The target is polyketide synthase PksN, from Actinomycetes.

Target sequence: MSVPATDRTANNEHTAHTVESLSSWLADRIALYLKRTPSEISPTVPLAEYGLDSVAALSLCGDIEEDFDLVLEPTVAWDYPTVEALAGHLVEELGEMGGENR

Starting binder sequence: PSEKRERIINLALELLAALLSVVDDEEEKEEVKEEFRNALGEIDPELAEAAEKVFEELENKPPGEYEFNGRTYSFDKEKAEKLLKKVIRYLLRQ

Structure prediction before any mutation:
């Protein structure tokens, strides 16, 4: 039998969405696409320089939408082409949905 | 105007190829072709023609994994279709 707190997913521990927590999530996911370790992904280097192609970038967009229940433009990884920039944008999107006192 | 738009158009054609590569049923394959030919043509008639070239190229390939930039991608049909529709909706809004 799995852990009784399965309804309290790791997402609850990531509900404090900051640039730092989202950067970590993004680095982990991008590393899987690139078959690298997360520590190899600099938050300030454009993802295309690591070889993230257009299909992988769009797949990443879909993963973000699923994990965070967001709607994003398919261009989001091109518009915000580093982990830091994308994480900052996601914090804004998540804040607009939840709001500070919403 | 739009280097970004041209990149997204090329992505749509790549996703169309990926989608058709993982659809096994010939009747469903023809439905997908018709649906996305029409959708791309609403964006630009030349894109309907580009879609036809994609269809022709795929008819001569064995069924299986989609190859892109020398890497092989295995797409879930539902994921490929969802992403393609998302890209087309974006192009229609622009």

All structures and binding outcomes described here are computed predictions, not measurements.

## Round 1

Q: What does K4→T/L11→V/K86→P do to the starting binder, our first template?

A: It is predicted to weaken binding greatly, leaving no reliable bound pose. In the template, K4 forms a salt bridge with target D79, and L11 lies against target S54, V55, L58 and W78. Binder K86 pairs with target E65 and hydrogen-bonds to the backbone of L72. Proline can do neither and may distort helix 4, though any of the mutations could contribute.

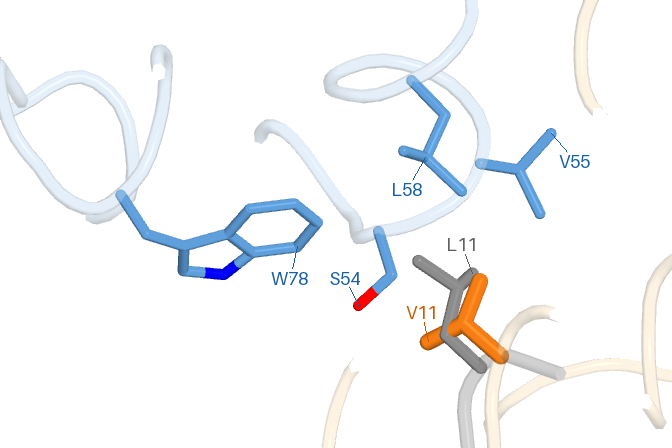
L11→V beside target S54, V55, L58 and W78, with the old side chain gray, the new one orange and target residues blue. Throughout, dashed lines are the polar contacts of just the one model drawn; the description keeps to bonds found in a majority of the models.

## Round 2

Q: How does R7→I/L11→F, in binder helix 1, fare?

A: Predicted binding weakens. I7 still rests on target W78, as arginine did, but F11 keeps only V55 and L58 of leucine's partners. Binder L15 and L83 also lose target L58, and K79 loses S59. The bulky ring may hold the surfaces apart, although it is not tested alone.

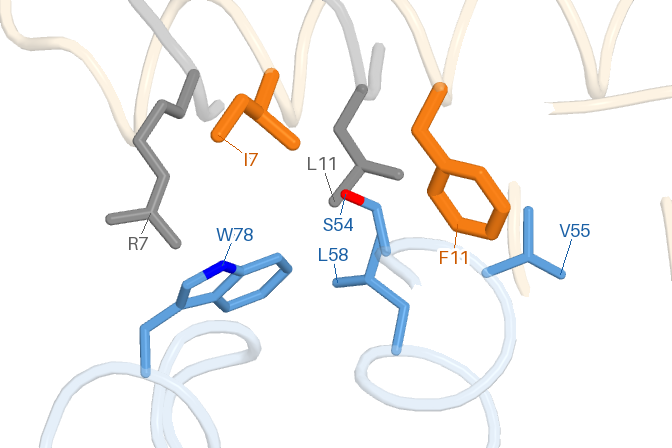
R7→I/L11→F with target S54, V55, L58 and W78.

## Round 3

Q: What follows from R7→N/R71→E?

A: The pair is predicted to weaken binding. Binder R7 lies against target W78, whereas the shorter asparagine finds no lasting partner. Position 71, in strand 2, has no stable contact before or after. Losing W78 may matter, as may adding negative charge against an acidic target surface.

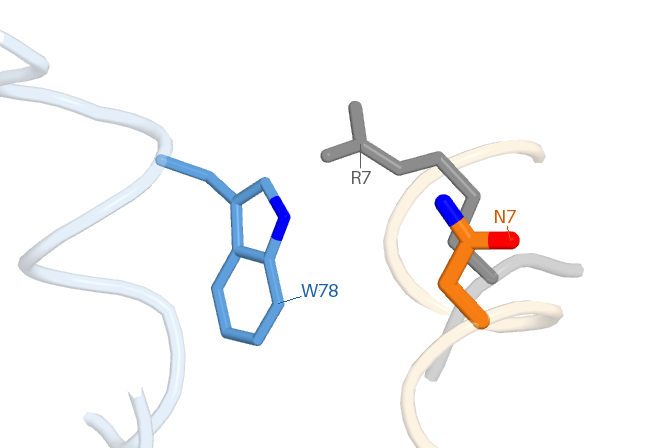
R7→N with target W78.

## Round 4

Q: What is the effect of L11→G/F75→I/K79→Y?

A: This combination is predicted to strengthen binding, and it becomes the template. In helix 4, K79 had touched target S59 and formed a salt bridge with D63. Y79 lies over target G62 and hydrogen-bonds to D63 and to the backbone of S59 and D63. Glycine has no side chain, so G62 plausibly leaves room for a flat ring.

Binder G11 only grazes the target, and I75, in a loop, gives up phenylalanine's contact with target V55. Elsewhere, binder K4 reaches target W78, R7 gains a backbone hydrogen bond with S54, and E14 comes near the like-charged D53. Removing the leucine may let helix 1 settle closer, but the mutations share the credit.

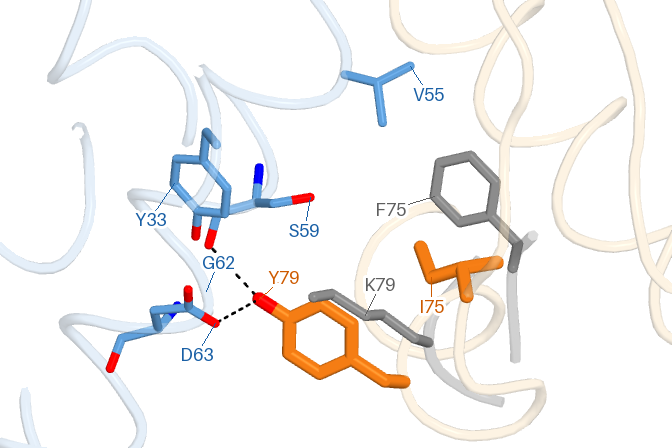
F75→I/K79→Y with target Y33, V55, S59, G62 and D63.

## Round 5

Q: What happens with L83→K, in binder helix 4?

A: Predicted binding falls sharply, and no dependable complex emerges. In the template, L83 sits against target L58. Lysine probably brings a charge into a hydrophobic contact, where giving up its surrounding water is costly.

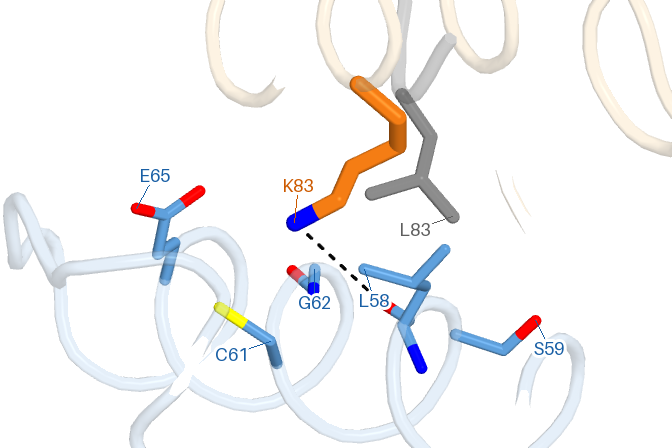
L83→K with target L58, S59, C61, G62 and E65.

## Round 6

Q: How does the binder respond to Y79→N?

A: The mutation is predicted to weaken binding. Asparagine keeps none of tyrosine's contacts with target S59, G62 and D63. Binder K4 also loses target W78, and R7 loses its hydrogen bond with S54. Asparagine can form hydrogen bonds too, so tyrosine's reach and flat surface seem to be what set it apart here.

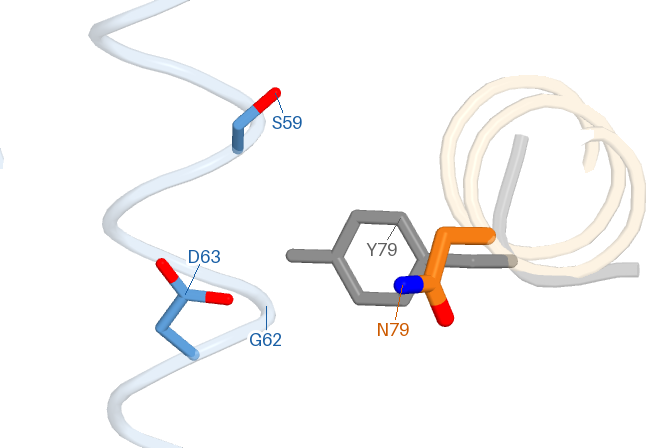
Y79→N with target S59, G62 and D63.

## Round 7

Q: What does K86→R, another mutation in helix 4, do?

A: Weaker binding is predicted. Arginine keeps the salt bridge with target E65, but loses lysine's close fit against E65 and P74 and its hydrogen bond to the L72 backbone. Binder I8 picks up target P74, while the K4 contact with W78 and the R7 bond with S54 disappear. Positive charge alone appears insufficient, and lysine's compact tip may fit better than arginine's broad one.

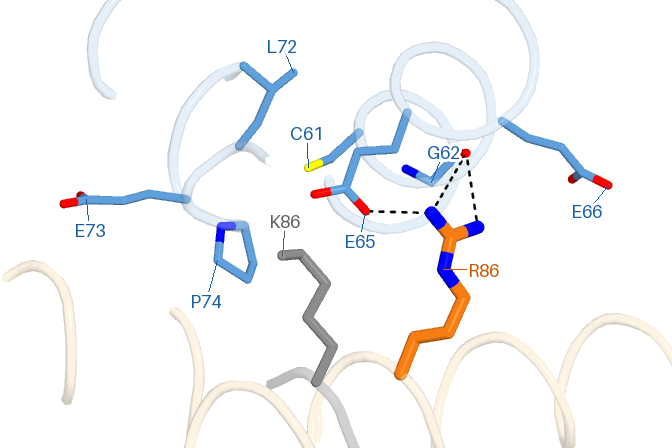
K86→R with target C61, G62, E65, E66, L72, E73 and P74.

## Round 8

Q: Where does E14→F/L15→K, in binder helix 1, lead?

A: It is predicted to weaken binding severely, and the binder has no trustworthy placement. In the template, E14 touches target V55 and sits near D53, while L15 just brushes V55. Removing the repulsion from D53 does not rescue the pair. The new ring may crowd the interface, or lysine may disturb hydrophobic packing within the binder.

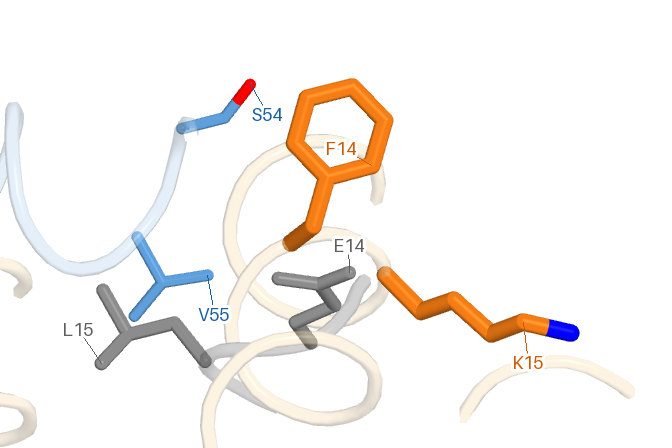
E14→F/L15→K with target S54 and V55.

## Round 9

Q: What comes of R7→K/I8→Y/L83→P?

A: The prediction is for much weaker binding, with no convincing pose. In the template, R7 contacts target S54 and W78, I8 rests on T75 and W78, and L83 meets L58. Proline both removes that leucine and is likely to disrupt helix 4. With such a strong suspect present, we learn little about K7 or Y8.

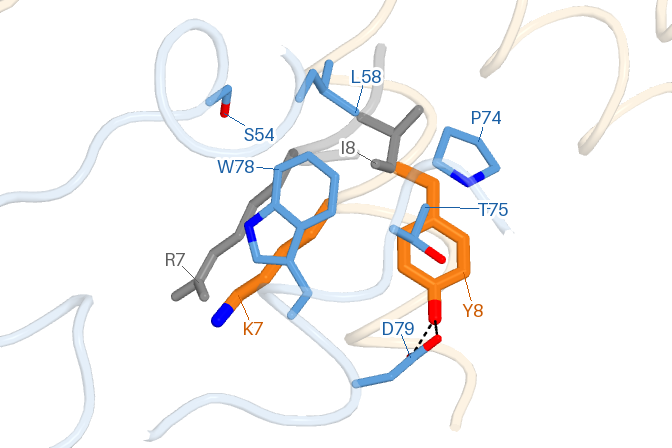
R7→K/I8→Y with target S54, L58, P74, T75, W78 and D79.

## Round 10

Q: How does A12→I/L15→A/R71→M compare with the template?

A: It is predicted to weaken binding greatly, and the model finds no reliable docking. Binder A12 only skims target L58, L15 skims V55, and R71 has no lasting partner. These faint contacts do not explain the result. Moving bulk around on helix 1 may upset the binder's own packing.

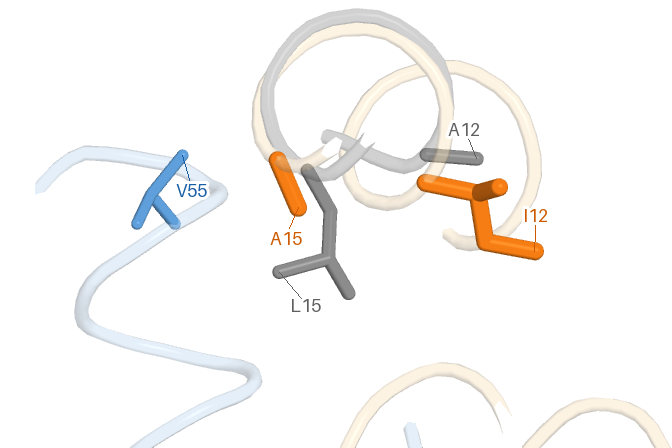
A12→I/L15→A with target V55.

## Round 11

Q: What does K4→M/K82→G do?

A: Predicted binding is essentially unchanged, so the template stays. Binder M4 gives up the salt bridge with target D79, but keeps W78 and adds T75. Position 82 has no stable contact as either lysine or glycine. Nonpolar contact may make up for the lost charge pair at position 4.

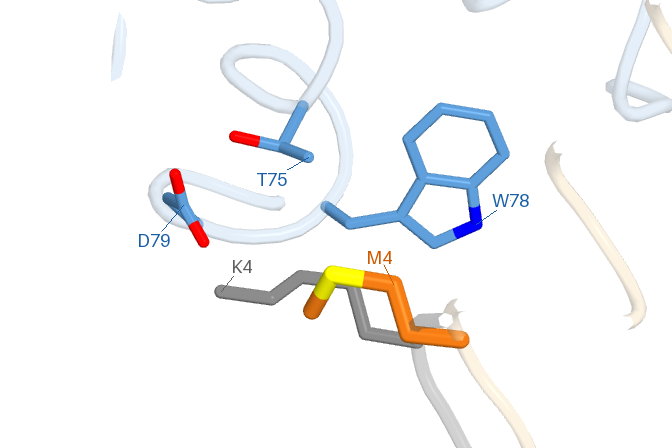
K4→M with target T75, W78 and D79.

## Round 12

Q: What is the result of L83→A/Y90→H, both in binder helix 4?

A: A large loss of binding is predicted, with no dependable pose. In the template, L83 covers target L58, and Y90 lies against P74 and T75. Alanine is probably too short to replace leucine, and histidine offers a smaller, more polar ring than tyrosine. Either change, or both, could be responsible.

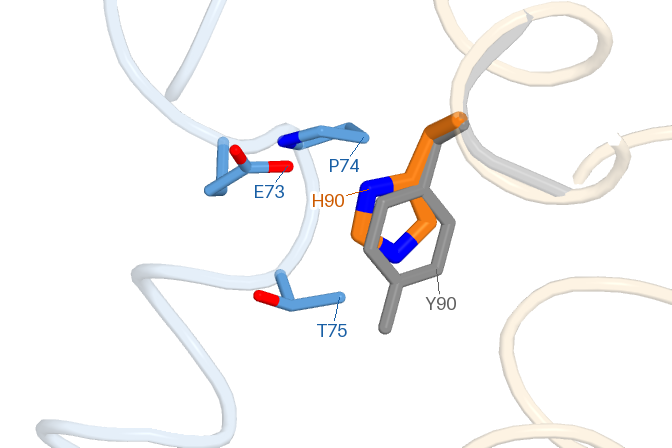
Y90→H with target E73, P74 and T75, the variant overlaid on the template's pose.

## Round 13

Q: What about I8→L, in binder helix 1?

A: It is predicted to strengthen binding and is carried forward as the template. Leucine keeps isoleucine's contacts with target T75 and W78 and adds P74, although binder K4 slips off W78. Leucine branches farther from the backbone, which may suit this patch, and it generally favors helices more than isoleucine does.

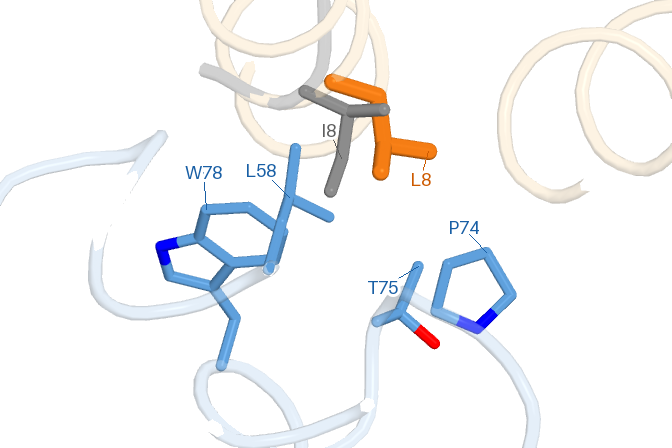
I8→L with target L58, P74, T75 and W78.

## Round 14

Q: How does the template take K82→A/K86→I?

A: Predicted binding weakens drastically, and no credible pose remains. Binder K82 hardly reaches target E66, whereas K86 engages E65, P74 and the L72 backbone. Isoleucine can supply neither the salt bridge nor the hydrogen bond. Since position 82 tolerated glycine in round 11, K86→I is the likelier cause.

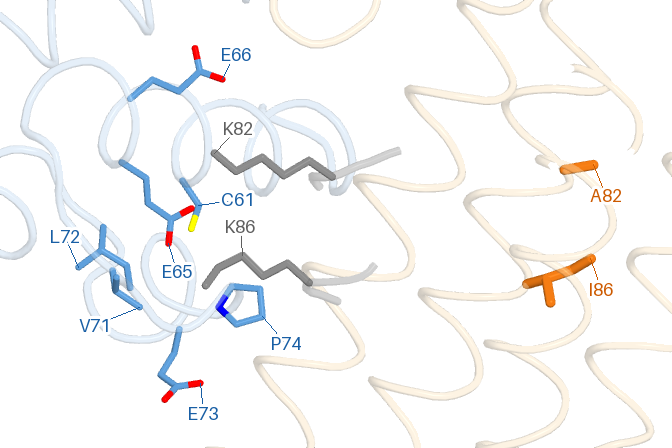
K82→A/K86→I with target C61, E65, E66, V71, L72, E73 and P74, the variant overlaid on the template's pose.

## Round 15

Q: What do we get from R7→E/S74→D?

A: The pair is predicted to strengthen binding and becomes the template. Like arginine, E7 rests on target W78 and has a backbone hydrogen bond with S54. It adds a hydrogen bond to W78, plausibly through the indole NH. Binder K4 regains W78, while L8 loses target P74 and F68 loses V55. Loop position 74 of the binder has no lasting target contact before or after, so E7 offers the more direct explanation, though it is not isolated.

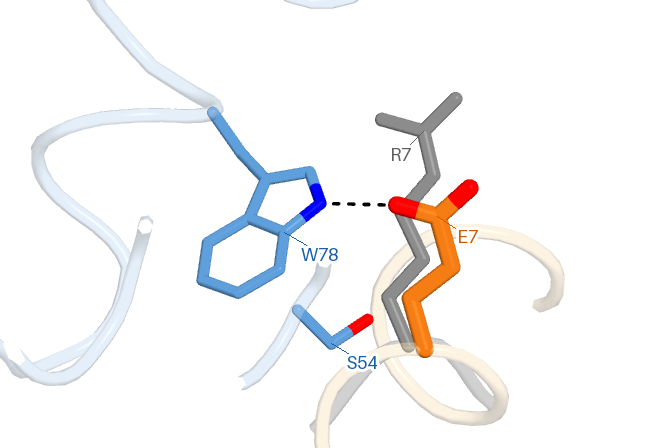
R7→E with target S54 and W78.

## Round 16

Q: What does E7→N/R71→K/T72→R do?

A: Predicted binding holds about level, and the template is kept. Binder N7 retains S54 and the contact with W78, but not the hydrogen bond to W78. K71 preserves the salt bridge that R71 by now makes with target D53, and also lies against that residue. Binder position 72 has no stable contact either way, and K86 fits less closely against target E65.

The W78 hydrogen bond may be dispensable, or its loss may be offset. Asparagine had no lasting contact in round 3, so its fit seems to depend on the surrounding residues.

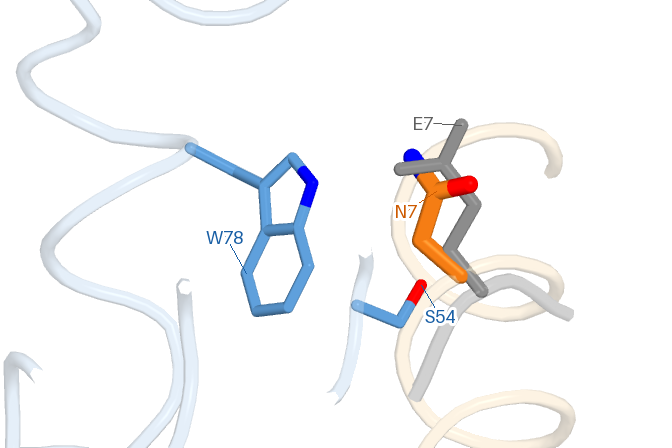
E7→N with target S54 and W78.

## The final design

The best design is the round 15 template, which carries R7→E/I8→L/L11→G/S74→D/F75→I/K79→Y. It is predicted to bind far more strongly than the starting binder, and its interface is modelled with confidence.

Final binder sequence: PSEKREELINGALELLAALLSVVDDEEEKEEVKEEFRNALGEIDPELAEAAEKVFEELENKPPGEYEFNGRTYDIDKEYAEKLLKKVIRYLLRQ

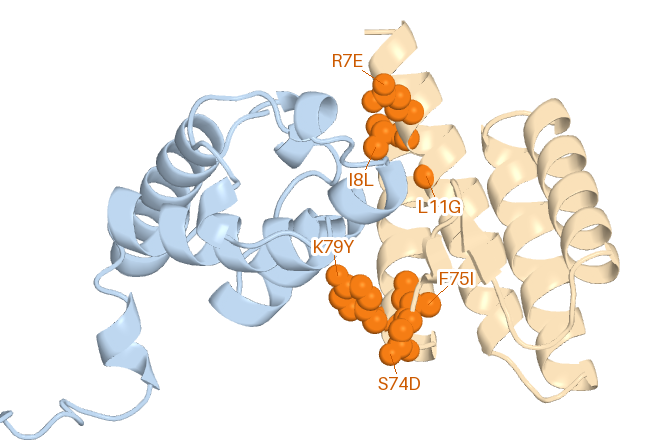
The whole final complex, with the target pale blue, the binder pale orange and side chains that differ from the start as orange spheres.

## What this target wants

The predictions favor a binder that covers target L58 with aliphatic side chains, here L15, L83 and V87. Around this center, helix 4 does best with tyrosine at 79, lying over target G62 and hydrogen-bonding to S59 and D63. It also favors lysine at 86, which reaches both target E65 and the L72 backbone. Binder Y90 adds an aromatic cover for target E73, P74 and T75.

On helix 1, the predictions favor leucine at 8 against target T75 and W78, and a residue at 7 that engages S54 and W78, such as glutamate. Position 4 appears to accept lysine or methionine. Glycine at 11 accompanies a predicted gain, though only in combination. At the edge of the site, a positive residue at binder 71 pairs with target D53.

The predictions argue against a charge at binder 83, asparagine at 79 and even arginine at 86. Evidence from combined mutations also warns against proline in helix 4, a bulky ring at 11, replacing L15 or K86, and shrinking L83 and Y90 together.